Interviewer: The target is HotDog ACOT-type domain-containing protein: MDLKNMGEPKIKIVAMPRDTNPAGNIFGGWILAQIDKAGAVAAREVAPIRVVTISFKEVIFKEPVFVGDLVSCYAKIIGVGKTSIRVKVDVIVQRLNEDNKVVKIPVTSAEVTYVSVDRAGNKRVIDEDLKKLCGF
The starting binder is a 74-residue minibinder: MLLFESEDEELIFEVYENDDGELYIELKDKDGNILVSDAGAIRDKDKGKEFIKELKKHADDFSKVLVVVAKFLQ

Predicted starting complex, target first:
């Protein structure tokens, strides 16, 4: 993972006490929800009305997330079909190490698939011009 | 008590009910190491029934089980 080339995160949020499990770790449901939201933000570049989440694949939990971590979710479209959008989401946390220095730690990654829909929830073919603008 | 289980090649997701009727979840690797747990994830009985019902619709598709988790446990 190349942290320098990730651009701006789609979500940047501090992990709060209400988001913890009994062991003090941020629970996976919350992390998956942040991933979903970040991926949806990215998918709107080619599906501007609405998207529906279809699947999580290639989910990797590398490191735990703790209370007080600054959680950044980076999302990049990696494929665009007729109505589908595949998004790679990488979650990086910032925290202080034992020497009080800020470190960035990759903690989770996933591939999330969305479908473009209209306001009524019906599948909507993705505009070819928008695909080309995003490099597809 | 184990209420639901689904897995893919690398991960196992389980939902348990404790003695107080509260649901908790675990996400484990194939060696049994707990990667994620959330005790008391759902305390509302009606929401818990809905969560289990939605999970069971997708029991054979782990990628969709995770969508249900992301939507219910945010």
Where do they meet?

Designer: On the target, the site combines a helix (Gly28 to Lys37), a strand (Thr53 to Lys57) and loops that include Asn21, Phe27, Val59 and Phe61. The binder's strands bring Leu11, Leu27 and Val36 to target Phe61, and Asp38 to Phe27. Its second helix lays Ser63, Leu66 and Val67 along the target strand, with Val69, Ala70, Lys71 and Leu73 by the target helix. All structures and binding outcomes here are computed predictions, and only experiments could confirm them. Each candidate is compared with the working design, which at first is the starting binder.

Interviewer: The first candidate carries Lys64→Arg/Val67→Ile, both on the second helix. What happens?

Designer: Lys64 only grazes target Ile54, while Val67 nestles against Thr53, Ser55 and Phe56. The pair is a poorer predicted binder, so the working design stays. The model settles on no reliable placement, so there are no new contacts to read. Isoleucine's extra bulk may crowd the strand, but the two mutations are not separated.

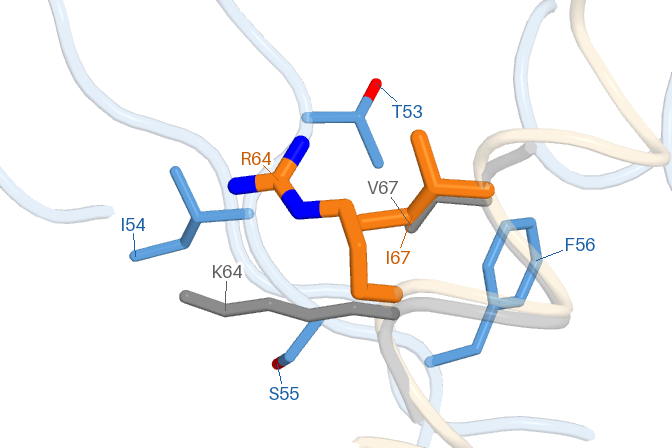
Val67→Ile and Lys64→Arg near target Thr53, Ile54, Ser55 and Phe56, with the old side chains gray, the new ones orange and the target's residues blue. In every panel, a dashed line is a polar contact in that particular model; some don't hold up in repeat predictions, and the text doesn't count them.

Interviewer: Next, Ala39→Leu/Ser63→Glu, one on a strand and one on the helix?

Designer: Ala39 has no lasting target contact. Ser63 sits against target Ser55 and Lys57, and its backbone hydrogen-bonds with the backbone of Phe56. This candidate is a far poorer predicted binder and is dropped. Its docking is uncertain. Glutamate might seem suited to Lys57, yet it is larger than serine and charged, which may not fit so close to the strand. Leu39 could also be to blame.

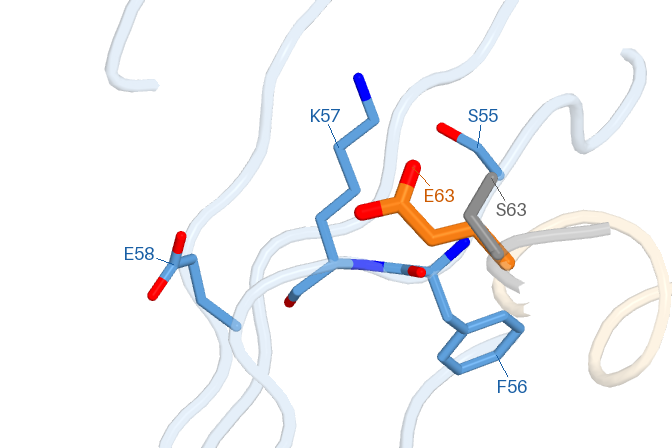
Ser63→Glu, laid onto the earlier design's pose, near target Ser55, Phe56, Lys57 and Glu58.

Interviewer: Then a single mutation, Leu66→Ala, in the middle of the helix's contact face?

Designer: Leu66 presses on target Phe56 and Val59. Cutting it back to alanine gives a far poorer predicted binder, and leucine is kept. No dependable pose comes with it. Since nothing else changes, the loss belongs to this position, probably because alanine is too small to cover those nonpolar neighbors.

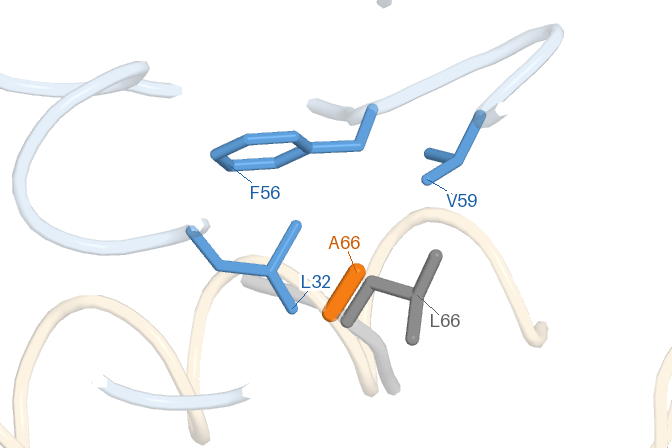
Leu66→Ala near target Leu32, Phe56 and Val59.

Interviewer: What about Ser37→Ala/Ala70→Pro?

Designer: Ser37, on a strand, lightly touches target Phe27. Ala70, on the helix, fits against Leu32 and Phe56. Together the mutations make a poorer predicted binder, so neither is carried forward. The new interface can't be read with confidence. Proline generally disrupts helices, which is a plausible cause, though Ser37→Ala is not tested alone.

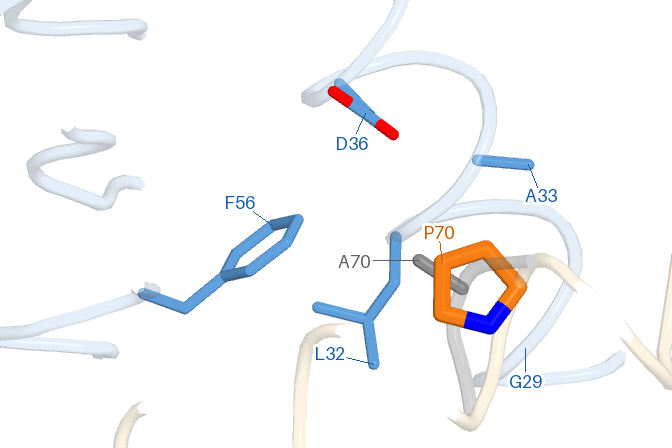
Ala70→Pro near target Gly29, Leu32, Ala33, Asp36 and Phe56.

Interviewer: Now two charges on the helix, Ser63→Lys/Leu66→Glu?

Designer: Ser63 has its contacts with target Ser55 and Lys57 and its backbone bond to Phe56; Leu66 covers Phe56 and Val59. A far poorer predicted binder results, and the working design stands. The model commits to no placement. A likely reason is that glutamate puts charge on a nonpolar patch while Lys63 faces a like charge in Lys57, but the shares can't be divided.

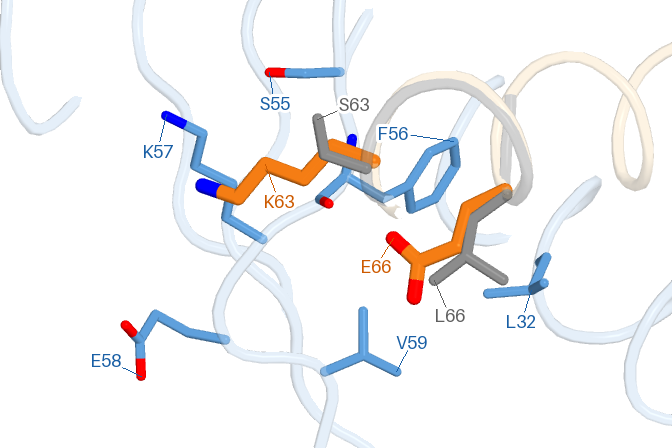
Leu66→Glu and Ser63→Lys, laid onto the earlier design's pose, near target Leu32, Ser55, Phe56, Lys57, Glu58 and Val59.

Interviewer: Leu27→Phe/Ala39→Lys moves to the strands. What do the old residues do?

Designer: Leu27 leans on target Phe61, and Ala39 makes no steady contact. With both replaced, the candidate is a better predicted binder and becomes the working design. Phe27 now reaches Leu32 as well as Phe61, and Lys39 brushes Asn21 and Pro22. The larger aromatic ring probably covers more nonpolar surface, though Lys39 may contribute.

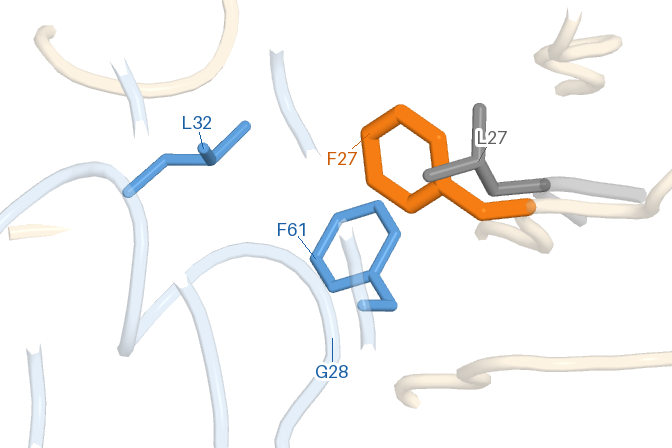
Leu27→Phe near target Gly28, Leu32 and Phe61.

Interviewer: Ala41→Gly, in a loop, is a small trim. Does it matter?

Designer: Ala41 makes only slight contact with target Arg18. The candidate is about an equal predicted binder, so the working design is unchanged. Gly41 loses that touch, which suggests the contact is worth little.

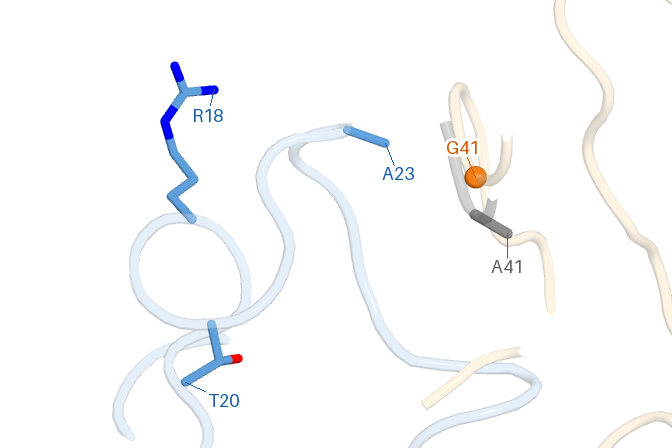
Ala41→Gly near target Arg18, Thr20 and Ala23.

Interviewer: And its neighbor, Gly40→Leu?

Designer: Gly40 touches nothing steadily on the target. Even so, leucine here makes a far poorer predicted binder, and glycine stays. Leu40 finds no steady contact either. Elsewhere, Leu11 loses Phe61, while Asp38's side chain gains a hydrogen bond to the backbone of Gly28 and Gln74 meets Ala33. Perhaps the loop needs glycine's flexibility; the contacts alone don't explain so large a drop.

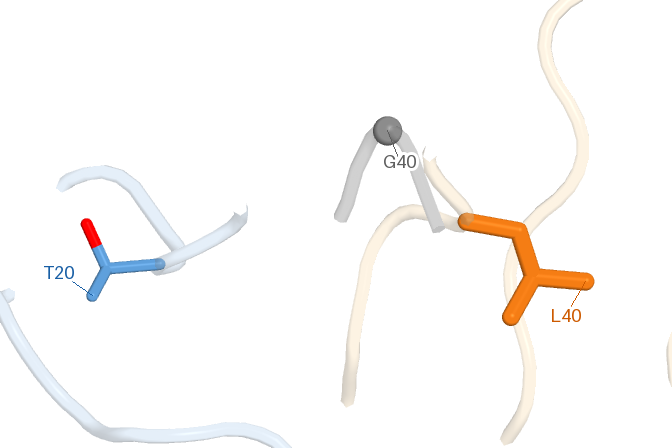
Gly40→Leu near target Thr20.

Interviewer: Asp38→Asn/Ala70→Asp removes one charge and adds another. How does that fare?

Designer: In the working design, Asp38 forms a salt bridge with target Arg18, and Ala70 lies against Leu32 and Phe56. The double mutant is a far poorer predicted binder and is set aside. It has no trustworthy pose. Asparagine can't keep the salt bridge, and Asp70 places charge among nonpolar residues; either could be responsible.

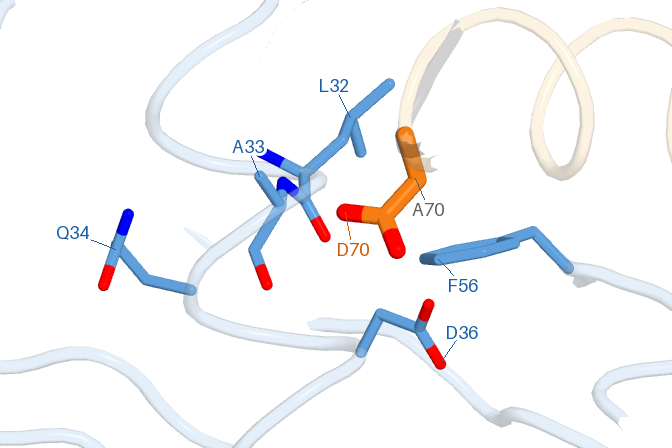
Ala70→Asp, laid onto the earlier design's pose, near target Leu32, Ala33, Gln34, Asp36 and Phe56.

Interviewer: Lys39→His/Val67→Ala revisits two positions. What is at stake?

Designer: Lys39 has its faint contacts with target Asn21 and Pro22, and Val67 spans Thr53, Ser55 and Phe56. As a predicted binder, the candidate is roughly level with the working design, which is retained. His39 touches nothing steadily, Ala67 keeps only Phe56, and Lys71 loses its salt bridge with Asp36. Phe56 may be the contact that counts most for residue 67, but offsetting effects are possible.

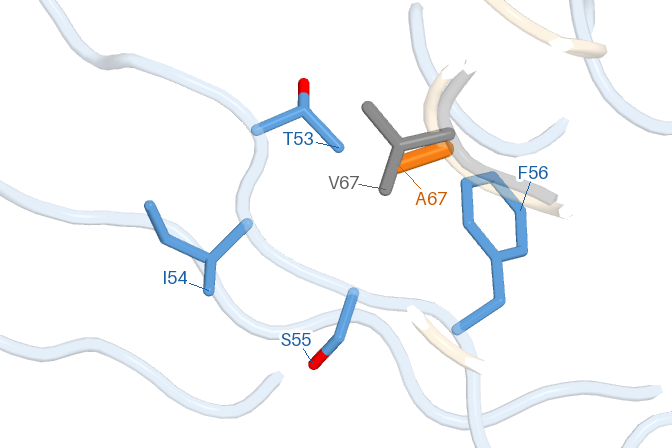
Val67→Ala near target Thr53, Ile54, Ser55 and Phe56.

Interviewer: Phe27→Tyr/Ala41→Leu adds a hydroxyl to the ring and bulk to the loop?

Designer: Phe27 packs between target Leu32 and Phe61, and Ala41 just meets Arg18. The outcome is a far poorer predicted binder, so both old residues remain. The modelled placement is unreliable. Tyrosine's polar hydroxyl may sit badly in a nonpolar pocket, but Leu41 is an equally open suspect.

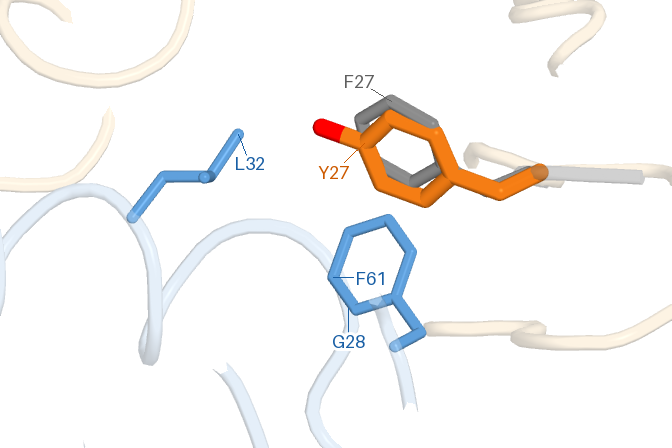
Phe27→Tyr, laid onto the earlier design's pose, near target Gly28, Leu32 and Phe61.

Interviewer: Leu73→Met comes alone, near the helix's end?

Designer: Leu73 rests on target Gly29, and its backbone hydrogen-bonds to Arg18. Methionine makes a better predicted binder and joins the working design. Met73 stays on Gly29 without the backbone bond to Arg18. The listed contacts don't account for the gain; methionine's flexible side chain may simply fit better.

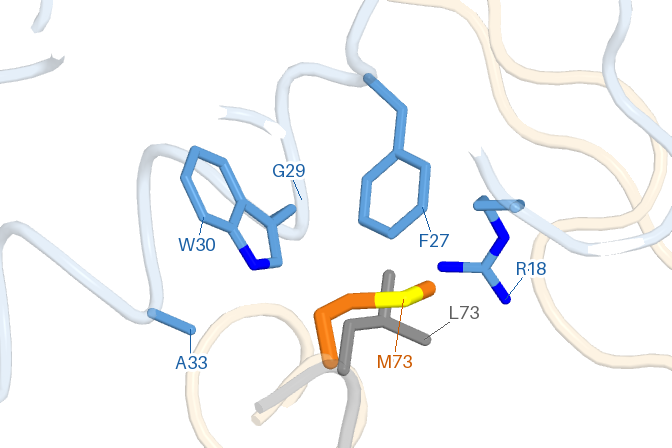
Leu73→Met near target Arg18, Phe27, Gly29, Trp30 and Ala33.

Interviewer: Does Ala41→Leu/Gln74→Val do anything useful?

Designer: Ala41's backbone now hydrogen-bonds to target Arg18, and Gln74 lies along Lys37. The pair is a poorer predicted binder and is not adopted. Leu41 gains Phe27, but Val74 has only weak contact with Ala33 and Lys37. Valine is shorter than glutamine and lacks its polar group, a possible cause that Leu41 clouds.

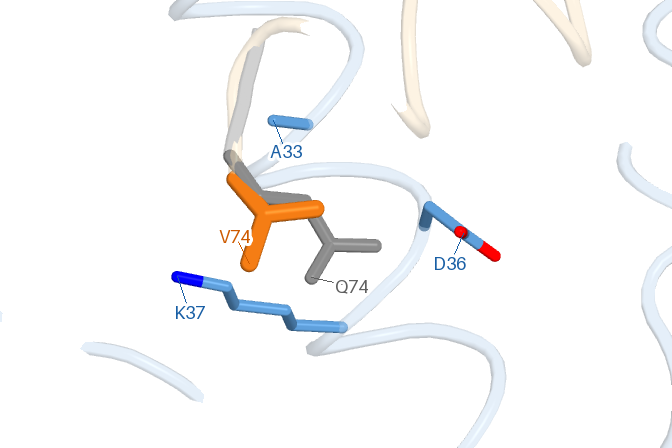
Gln74→Val near target Ala33, Asp36 and Lys37.

Interviewer: Leu11→Met/Val69→Leu swaps one nonpolar residue for another, twice?

Designer: Leu11 covers target Val59 and Phe61; Val69 covers Leu32. The candidate is a poorer predicted binder, and the originals stay. Met11 keeps both contacts, Leu69 adds Gly29, and Asp38 gains a salt bridge with Arg18, while Leu35 loses Phe61. These contacts don't clearly explain the result.

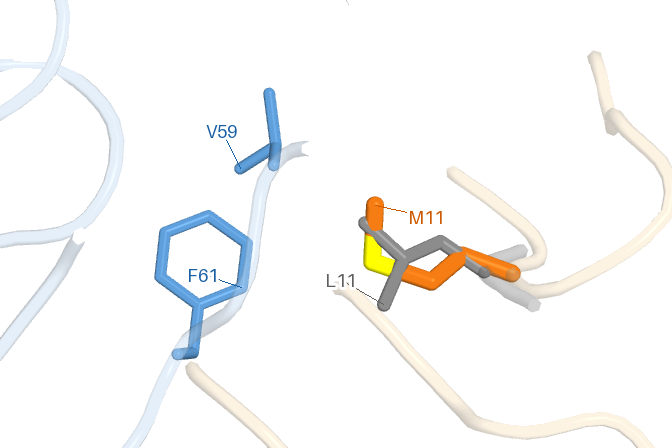
Leu11→Met near target Val59 and Phe61.

Interviewer: Ile25→Met/Val36→Ala, both on strands?

Designer: Ile25 scarcely meets target Gly29, and Val36 sits on Gly28 and Phe61. Together the mutations yield a better predicted binder, the new working design. Met25 changes little and Ala36 keeps only Phe61. Around them, Phe27 gains Gly28, the backbones of Ser37 and Ile26 hydrogen-bond, and Asp38's side chain bonds to the backbone of Trp30. Smaller Ala36 may let its neighbors settle closer, though Met25 could share the credit.

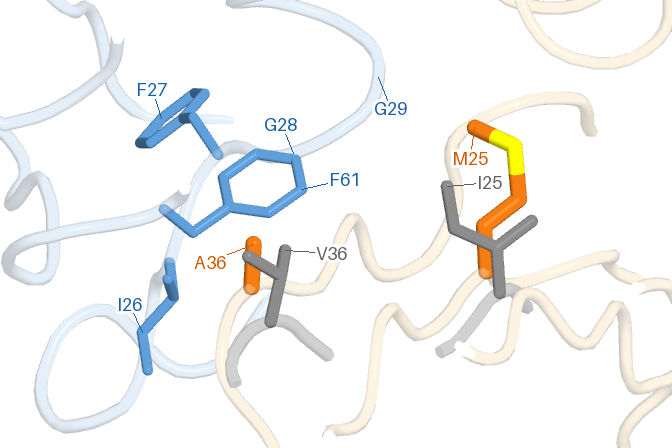
Val36→Ala and Ile25→Met near target Ile26, Phe27, Gly28, Gly29 and Phe61.

Interviewer: And Met73→Glu, on its own?

Designer: Met73 lies against target Gly29 and Trp30. Glutamate produces a far poorer predicted binder, so methionine stays. Glu73 has no steady contact, and the whole binder adopts a different pose. A charge probably can't replace a nonpolar side chain here.

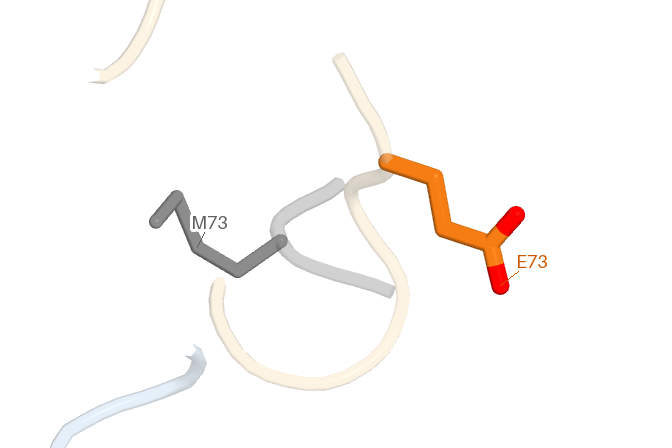
Met73→Glu, with the old binder laid onto the new pose; no target residue is close enough to be drawn.

Interviewer: Which design is best overall?

Designer: The working design with Ile25→Met, Leu27→Phe, Val36→Ala, Ala39→Lys and Leu73→Met, a far better predicted binder than the start: MLLFESEDEELIFEVYENDDGELYMEFKDKDGNILASDKGAIRDKDKGKEFIKELKKHADDFSKVLVVVAKFMQ

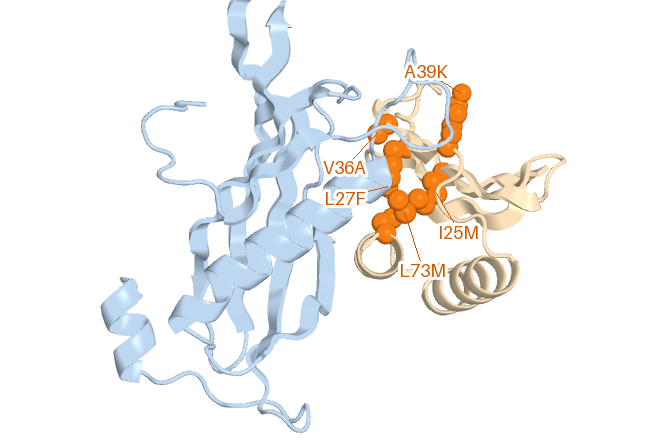
The whole final complex, with the target pale blue, the binder pale orange and the side chains that differ from the start shown as orange spheres.

Interviewer: So what does this target want from a binder?

Designer: The predictions favor nonpolar side chains around target Leu32, Phe56, Val59 and Phe61. Leucine at 66 has the clearest support, since alanine alone costs a great deal. Phenylalanine at 27 and alanine at 36 look favorable, but each arrived with a partner. At 73, methionine beats leucine, and glutamate fails badly.

Small residues appear to suit 63 and 70, where every larger or charged replacement came in a losing pair. Position 67 seems to tolerate alanine. Polar groups have a place at the edges: in the final model, Lys71 pairs with target Asp36, Arg43 with Asp19, and Asp38 bonds to the backbone of Gly28, Gly29 and Trp30. The predictions advise against charge on the nonpolar patch and against leucine at Gly40, even though that glycine touches nothing.